# Mutating a nanobody against a Myxococcia glyoxalase

The target is a glyoxalase from Myxococcia, possibly a single domain of it: MIEHVSLRCSDSKASRRFYERALKPLGYRCDMKYGDSFGFKDEAGRHDFWVTAGKVGTPTHVAFLAPSKAAIDAFHAAALKEGGKDNGEPGPREGYAAYAAFAFDLDGNNVEAVLWESAPAASGRKRPAAAGKRKKKVARR

The starting nanobody, numbered sequentially along the chain: QVQLQESGGGLVQAGGSLRLSCAVSGITVSEAGMYWYRQAPGKQRELVAIIYRSGAAYYADSAKGRFTISRDNTKNTVYLQMDNLKPEDTAVYYCNAFPQRQEYWGQGTQVTVSS

The two are predicted to dock like this:
Amino acid sequence: MIEHVSLRCSDSKASRRFYERALKPLGYRCDMKYGDSFGFKDEAGRHDFWVTAGKVGTPTHVAFLAPSKAAIDAFHAAALKEGGKDNGEPGPREGYAAYAAFAFDLDGNNVEAVLWESAPAASGRKRPAAAGKRKKKVARR
Amino acid sequence: QVQLQESGGGLVQAGGSLRLSCAVSGITVSEAGMYWYRQAPGKQRELVAIIYRSGAAYYADSAKGRFTISRDNTKNTVYLQMDNLKPEDTAVYYCNAFPQRQEYWGQGTQVTVSS
């Protein structure tokens, strides 16, 4: 289990707003601040996601579990409203029995919301992170 | 060959209405999310409305309660009904889609709202 992730951002106030809006449908709230860092608490009370002001390096990928397809639709719409860019519309992912959406945040990080639909055949799921990111970069130049 | 073509723009007085159309060819309109953006002079292009493949619709705060996105699968067309128009809605409006991971834009249609 990953205990937490911290993403660097070029504008911590803008990224705080982006993630507050985009992650709200997934049950997250921003309730902690340490200097230029903002912490997000999930519905279980864990602060597992952070954004921190700093020099932005190579973009990365983070995926969040979503409680419903409607939450994933709302996540993607909110990300685009807050200045994110589409990187994979909400919808089924044929190769691994999931519903997912992807958006670039304000610094180009690939942010995903995912719902695993019905227990697929064991070990039949594939991680979308690298494939989606690579395919998105090629297709969405 | 995917093509998007907007129409229905024009000059309208504040408080008026317009319906924008986006004629889609090369794909089925219900098999991709469809997006409306706008760009006012000197401003960045901004999202206005989304209709996802599911039929769920989402709106920018500036559009909520005044604009309605819809689609007609028979005509392979997406619409943006714009009511209670304000001078701040003056912009070029663009239809956009990302079928098969390729981005497509229409040419845009000008909407001008006079006070």

All structures and binding outcomes here are computed predictions, not measurements.

## Round 1: positions 32 and 33

The nanobody's CDR1 receives glutamate in place of Ala32 and arginine in place of Gly33. Ala32 grazes the target's Glu89, and the Gly33 backbone hydrogen-bonds to it.

The modelled interface deteriorates sharply, and the starting design remains the incumbent, the best so far. No reliable binding pose emerges. Glutamate might repel Glu89 and arginine might crowd the backbone contact, but their effects cannot be separated.

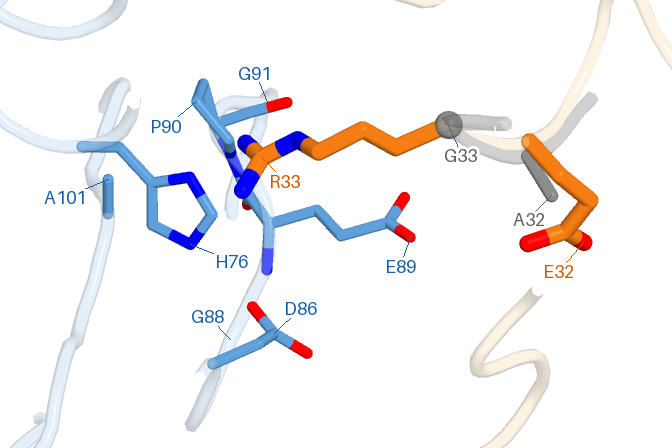
Arg33 and Glu32, overlaid on the earlier pose near target Glu89 and Pro90, with old side chains gray, new ones orange and target residues blue. In every panel, a dashed line is a polar contact in that particular model; only those that persist from model to model count as bonds in the text.

## Round 2: position 52

CDR2 gets serine in place of Tyr52. The tyrosine lies against the target's helical Asp73, His76 and Ala77 and its loop residue Pro90, hydrogen-bonding to His76 and the Ala77 backbone.

Predicted binding is greatly reduced, so the mutation is dropped. The variant cannot be placed with confidence. Serine keeps a hydroxyl but probably lacks the reach and surface to bridge helix and loop.

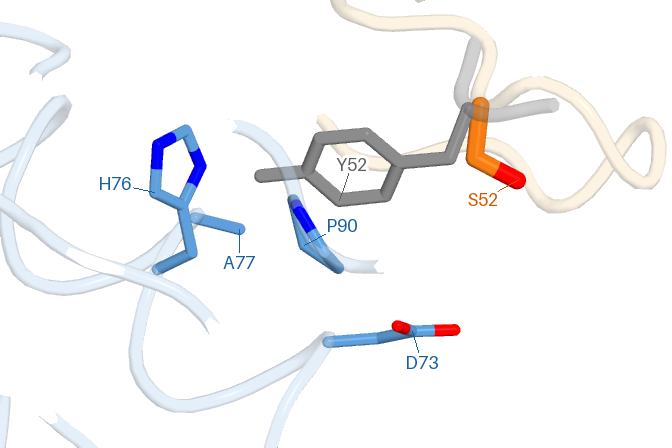
Serine in place of Tyr52, overlaid on the earlier pose beside target Asp73, His76, Ala77 and Pro90.

## Round 3: positions 53 and 102

This round puts phenylalanine in place of both Arg53 in CDR2 and Gln102 in CDR3. Arg53 sits near the target's similarly charged Arg93, while Gln102 has no lasting contact.

The variant is expected to be a much weaker binder and is discarded. Its pose is uncertain, leaving the cause unclear. Any relief of charge repulsion appears insufficient to offset the cost of these substitutions.

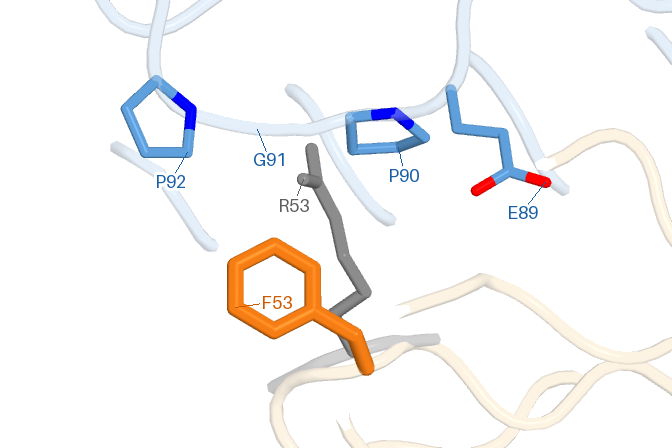
Phenylalanine in place of Arg53, overlaid on the earlier pose near target Glu89, Pro90, Gly91 and Pro92.

## Round 4: positions 58 and 98

The mutations are valine in place of Tyr58 in CDR2 and arginine in place of Phe98 in CDR3. Tyr58 covers the target's Asp73, Ala74 and Ala77, and Phe98 rests against its Asp86.

Predicted binding is essentially unchanged, and the incumbent stays. Val58 reaches only Ala77, while Arg98 still meets Asp86. Lost helix coverage may be balanced by a better partner for the aspartate, or both changes may matter little.

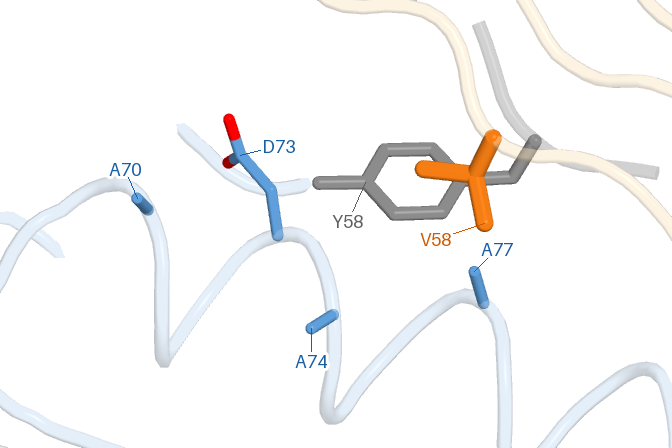
Valine in place of Tyr58, with target Ala70, Asp73, Ala74 and Ala77.

## Round 5: position 52

Here the nanobody carries aspartate in place of Tyr52, the ring spanning the target's Asp73, His76, Ala77 and Pro90.

The modelled interface deteriorates severely, and tyrosine is retained. No dependable pose is found. Like serine, aspartate probably leaves the ring's space unfilled, and it may also repel Asp73.

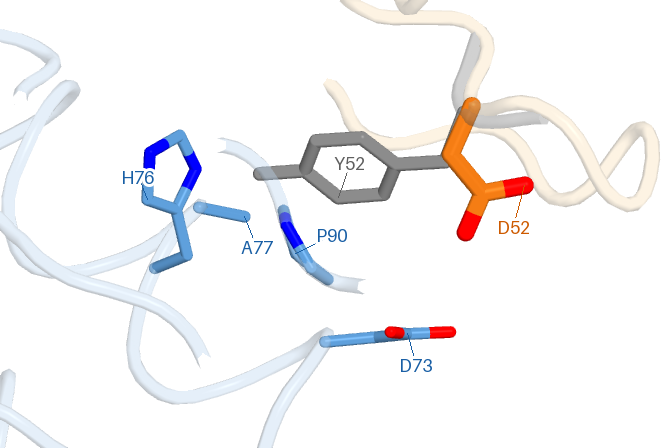
Aspartate in place of Tyr52, overlaid on the earlier pose with target Asp73, His76, Ala77 and Pro90.

## Round 6: position 58

With phenylalanine in place of Tyr58, the ring lying over the target's Asp73, Ala74 and Ala77 loses its hydroxyl.

Predicted binding is improved, and this variant becomes the incumbent. Phe58 covers the same residues, and the backbone of the nanobody's Tyr59 gains a hydrogen bond to target Lys81. A fully nonpolar ring plausibly settles better onto the alanine-rich helix face, with no hydroxyl to accommodate.

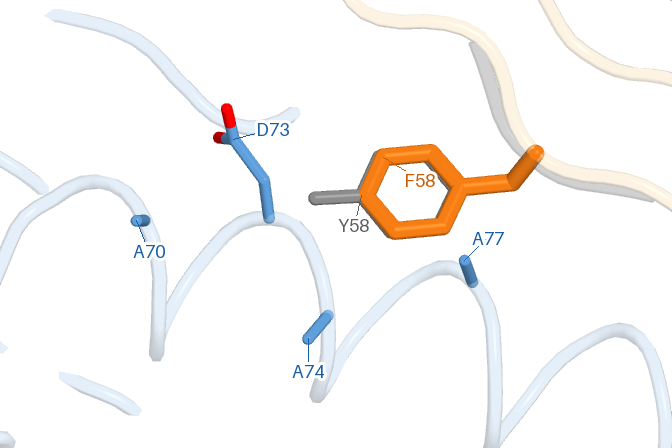
Phenylalanine in place of Tyr58, beside target Ala70, Asp73, Ala74 and Ala77.

## Round 7: positions 32 and 58

Serine in place of Ala32 is combined with tyrosine in place of Phe58. The alanine brushes target Glu89, and the phenylalanine lies along Asp73, Ala74 and Ala77.

A far weaker binder is expected, so the incumbent stands. Ser32 still only brushes Glu89, and Tyr58 contacts just Ala77. The nanobody's Tyr52 loses its packing against Ala77, and Tyr59 its bond to Lys81. These losses along the helix suggest the restored hydroxyl contributes, though serine may share responsibility.

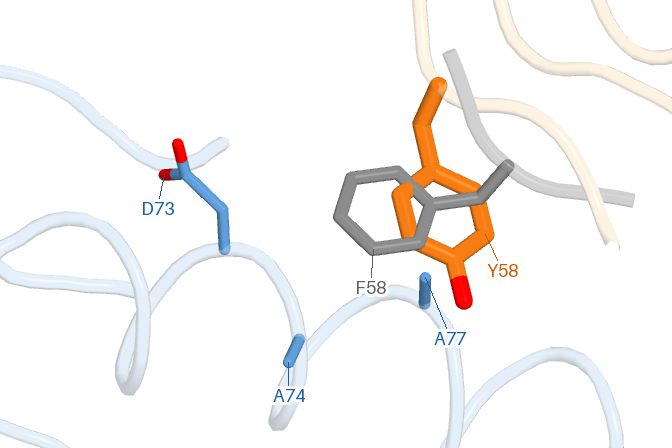
Tyrosine in place of Phe58, with target Asp73, Ala74 and Ala77.

## Round 8: position 98

CDR3 takes asparagine in place of Phe98, whose ring leans on Asp86 in a target strand.

The modelled interface improves greatly, giving a new incumbent with Phe58 and Asn98. Asparagine makes only slight contact with Asp86, but the nanobody's Arg101 now rests against target Asn87. Removing a hydrophobic ring from beside a carboxylate probably helps, and may let CDR3 settle against the strand.

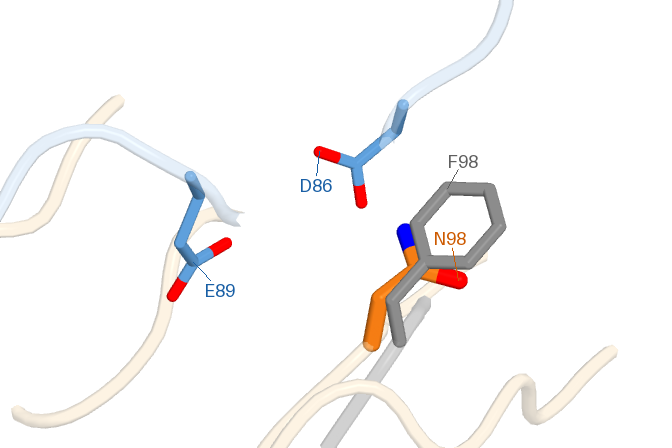
Asparagine in place of Phe98, near target Asp86 and Glu89.

## Round 9: positions 53 and 59

CDR2 has glycine in place of Arg53 and phenylalanine in place of Tyr59. In the incumbent, Arg53 skims the target from Glu89 to Pro92, and the Tyr59 backbone bonds to Lys81.

Predicted binding is sharply reduced, and neither mutation is kept. Gly53 has no persistent contact, although Phe59 preserves the backbone bond and the nanobody's Asn98 gains a hydrogen bond to Asp86. Losing arginine's loop contacts, or loosening CDR2 with glycine, could be responsible, but neither mutation is tested alone.

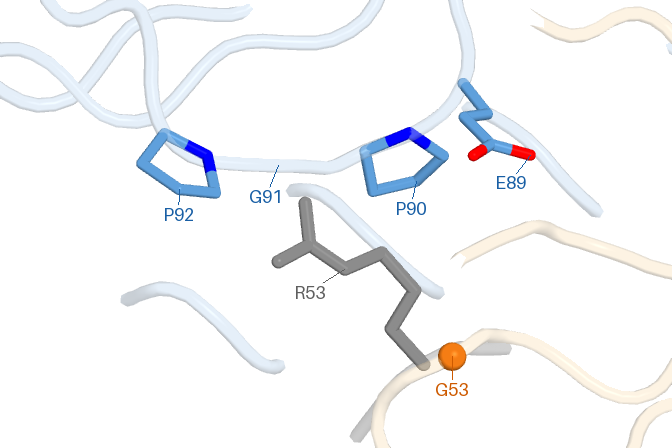
Glycine in place of Arg53, opposite target Glu89, Pro90, Gly91 and Pro92.

## Round 10: positions 35 and 50

Next come threonine in place of Tyr35 in CDR1 and valine in place of Ile50 in CDR2. Tyr35 presses against target Leu80 and hydrogen-bonds to Glu89, while Ile50 meets Ala77.

This variant is expected to be a weaker binder and is set aside. Thr35 loses steady contact, and Val50 scarcely reaches Ala77. The nanobody's Asn98 gains packing and a hydrogen bond with Asp86, apparently too little to compensate for the shorter side chains.

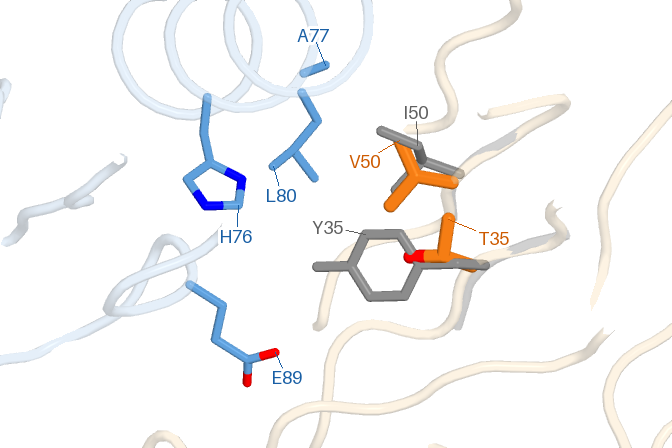
Threonine in place of Tyr35 and valine in place of Ile50, with target His76, Ala77, Leu80 and Glu89.

## Round 11: position 99

The mutation is isoleucine in place of Pro99, a CDR3 residue with no sustained target contact.

The modelled interface deteriorates, so proline stays. Ile99 makes no steady contact either. The nanobody's Tyr35 gains packing against Glu89, but its Arg101 loses both packing and a hydrogen bond with target Asn87 and moves away from Arg93. Proline restricts backbone motion, so it may hold CDR3 in a shape that presents Arg101 to the strand.

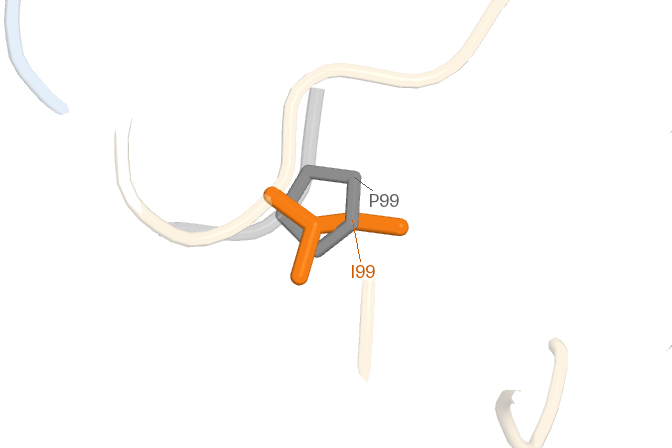
Isoleucine in place of Pro99, with the old binder overlaid on the new pose and no target residue near enough to draw.

## Round 12: position 32

This time the only mutation is serine in place of Ala32, which lightly touches target Glu89.

Predicted binding is about the same, and the incumbent is retained. Ser32 hydrogen-bonds to Glu89, and the nanobody's Arg53 settles against Pro92. The new bond may merely replace bonds to water. This result also points toward Tyr58 as the main liability in round 7, although position 98 has changed since then.

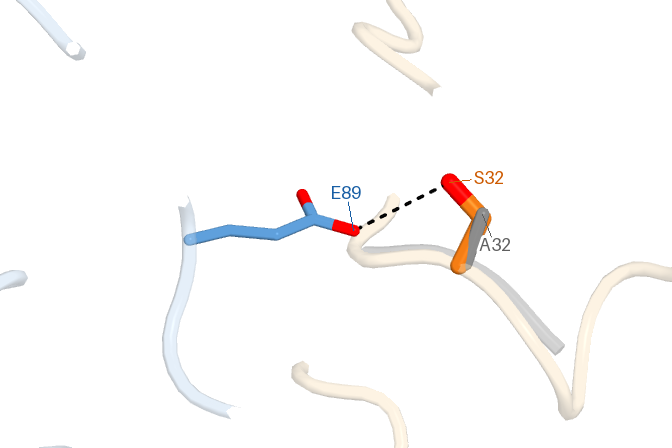
Serine in place of Ala32, next to target Glu89.

## Round 13: positions 32 and 58

The nanobody receives tyrosine in place of Ala32, at the edge of target Glu89, and glutamine in place of Phe58, which covers Asp73, Ala74 and Ala77.

Predicted binding is heavily reduced, and the pair is rejected. The model offers no trustworthy pose. Tyrosine may be too bulky at 32, and glutamine may be too polar for the helix's alanines; either could account for the loss.

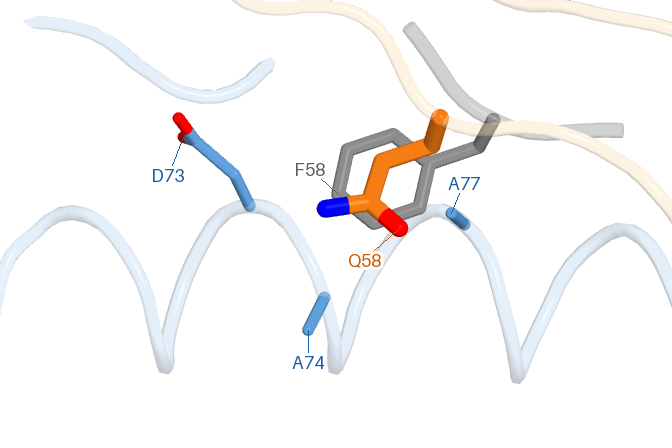
Glutamine in place of Phe58, with target Asp73, Ala74 and Ala77.

## Round 14: positions 52 and 58

This round pairs arginine in place of Tyr52 with tyrosine in place of Phe58. Both original rings contact target Asp73 and Ala77, with Tyr52 also reaching His76 and Pro90, and Phe58 reaching Ala74.

The modelled interface deteriorates markedly, leaving the incumbent unchanged. Arg52 hydrogen-bonds to His76 and the Asp73 backbone and touches Pro90, but loses Ala77; Tyr58 meets only Ala77. Elsewhere on the nanobody, Arg53 forms a salt bridge with Glu89, Asn98 bonds to Asp86 and Tyr35 leans on His76, while the hydrogen bonds from Tyr35 to Glu89 and Ser54 to Asp73 disappear. New polar contacts seem a poor substitute for close aromatic packing on the helix.

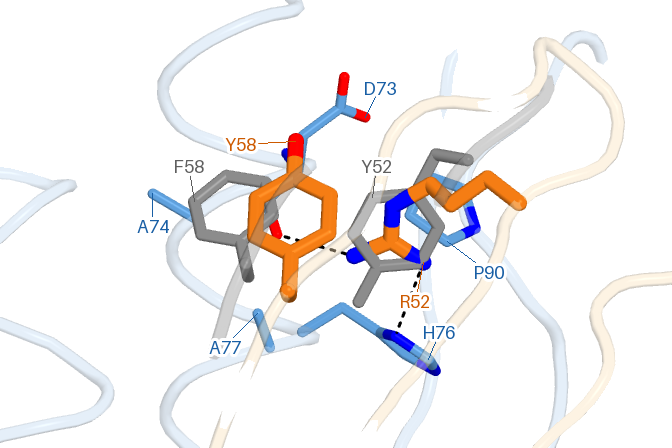
Arginine in place of Tyr52 and tyrosine in place of Phe58, with target Asp73, Ala74, His76, Ala77 and Pro90.

## Round 15: positions 59 and 98

The mutations are glutamine in place of Tyr59, whose backbone bonds to target Lys81, and lysine in place of Asn98, which grazes Asp86.

The variant is expected to be a stronger binder and becomes the incumbent, with Phe58, Gln59 and Lys98. Gln59 keeps the backbone bond, and Lys98 lies against Asp86. The nanobody's Tyr35 gains packing with Glu89, and its Ala56 with Asp73. Target Lys81 loses a salt bridge to the nanobody's Asp61, but also its proximity to the like-charged Lys64. Lysine plausibly suits the acidic Asp86, though the credit belongs to the pair.

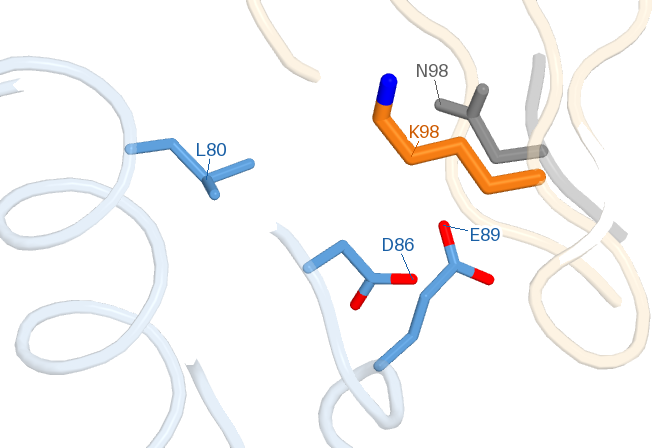
Lysine in place of Asn98, with target Leu80, Asp86 and Glu89.

## Round 16: positions 33 and 52

Arginine in place of Gly33 accompanies glutamine in place of Tyr52. The glycine backbone bonds to target Glu89, and the tyrosine bridges Pro90 and the helix at Asp73, His76 and Ala77.

A much weaker binder is predicted, and both mutations are dropped. No convincing pose is obtained. Crowding at 33, loss of the ring at 52, or both would fit earlier rounds.

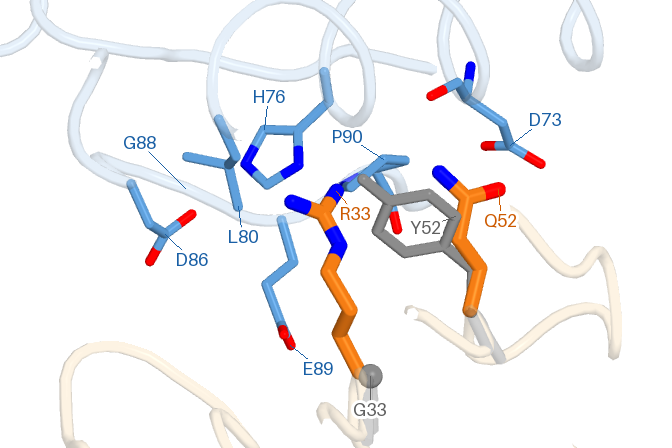
Glutamine in place of Tyr52 and arginine in place of Gly33, overlaid on the earlier pose near target Asp73, His76, Glu89 and Pro90.

## Round 17: position 33

CDR1 gets serine in place of Gly33, adding a small side chain where the backbone bonds to target Glu89.

Predicted binding is greatly reduced, so glycine stays. Ser33 keeps the backbone bond and adds its own hydrogen bond and packing with Glu89, while the nanobody's Tyr35 loses its packing there. These contacts do not readily explain so large a loss. The position may have little room for any side chain, or need a backbone shape that favors glycine.

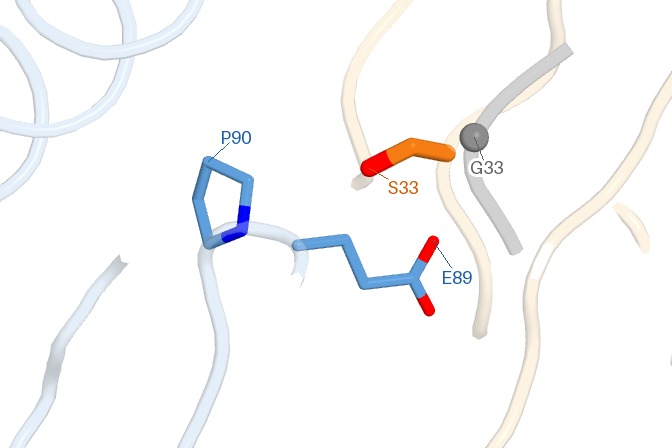
Serine in place of Gly33, beside target Glu89 and Pro90.

## The overall best design

The best design comes from round 15: QVQLQESGGGLVQAGGSLRLSCAVSGITVSEAGMYWYRQAPGKQRELVAIIYRSGAAFQADSAKGRFTISRDNTKNTVYLQMDNLKPEDTAVYYCNAKPQRQEYWGQGTQVTVSS

It has phenylalanine in place of Tyr58, glutamine in place of Tyr59 and lysine in place of Phe98. Its interface is modelled with confidence, and predicted binding is greatly improved over the start.

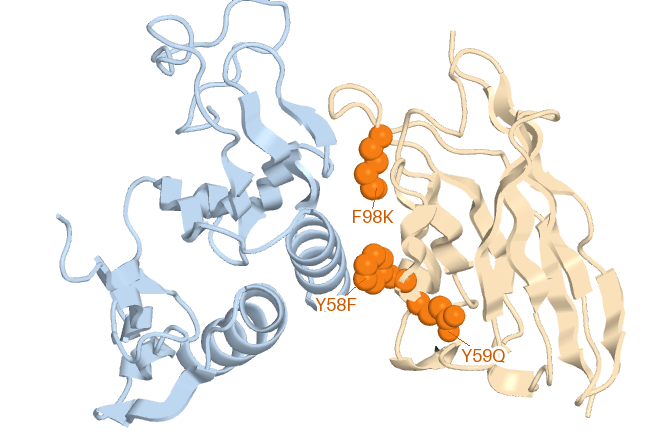
The final complex, with the target pale blue, the nanobody pale orange and side chains that differ from the start as orange spheres.

## What this target wants from a binder

Along the target helix from Asp73 to Lys81, the predictions favor aromatic and nonpolar cover. The nanobody's Tyr52 both packs and hydrogen-bonds here while reaching Pro90, and Phe58 suits the alanines better than tyrosine does. Ile50 covers Ala77, and framework Leu47 meets Leu80 and Lys81. Ser54 and Ala56 engage Asp73, and the backbone at 59 bonds to Lys81.

At the target's strand and loop, the predictions favor glycine at nanobody position 33 and tyrosine at 35, both bonding to Glu89, with Tyr35 also covering Leu80. Opposite Asp86, position 98 fares better with a polar or positive side chain than with phenylalanine. Arg101 engages Asn87, probably supported by Pro99.

The predictions argue against replacing Gly33, Tyr52 or Pro99. With less certainty, since these changes came in pairs, they also discourage removing Arg53, shortening 35 and 50, or putting a bulky or acidic residue at 32. Added hydrogen bonds alone are a poor guide: the favored designs preserve the fit against the helix and give the acidic strand a compatible partner.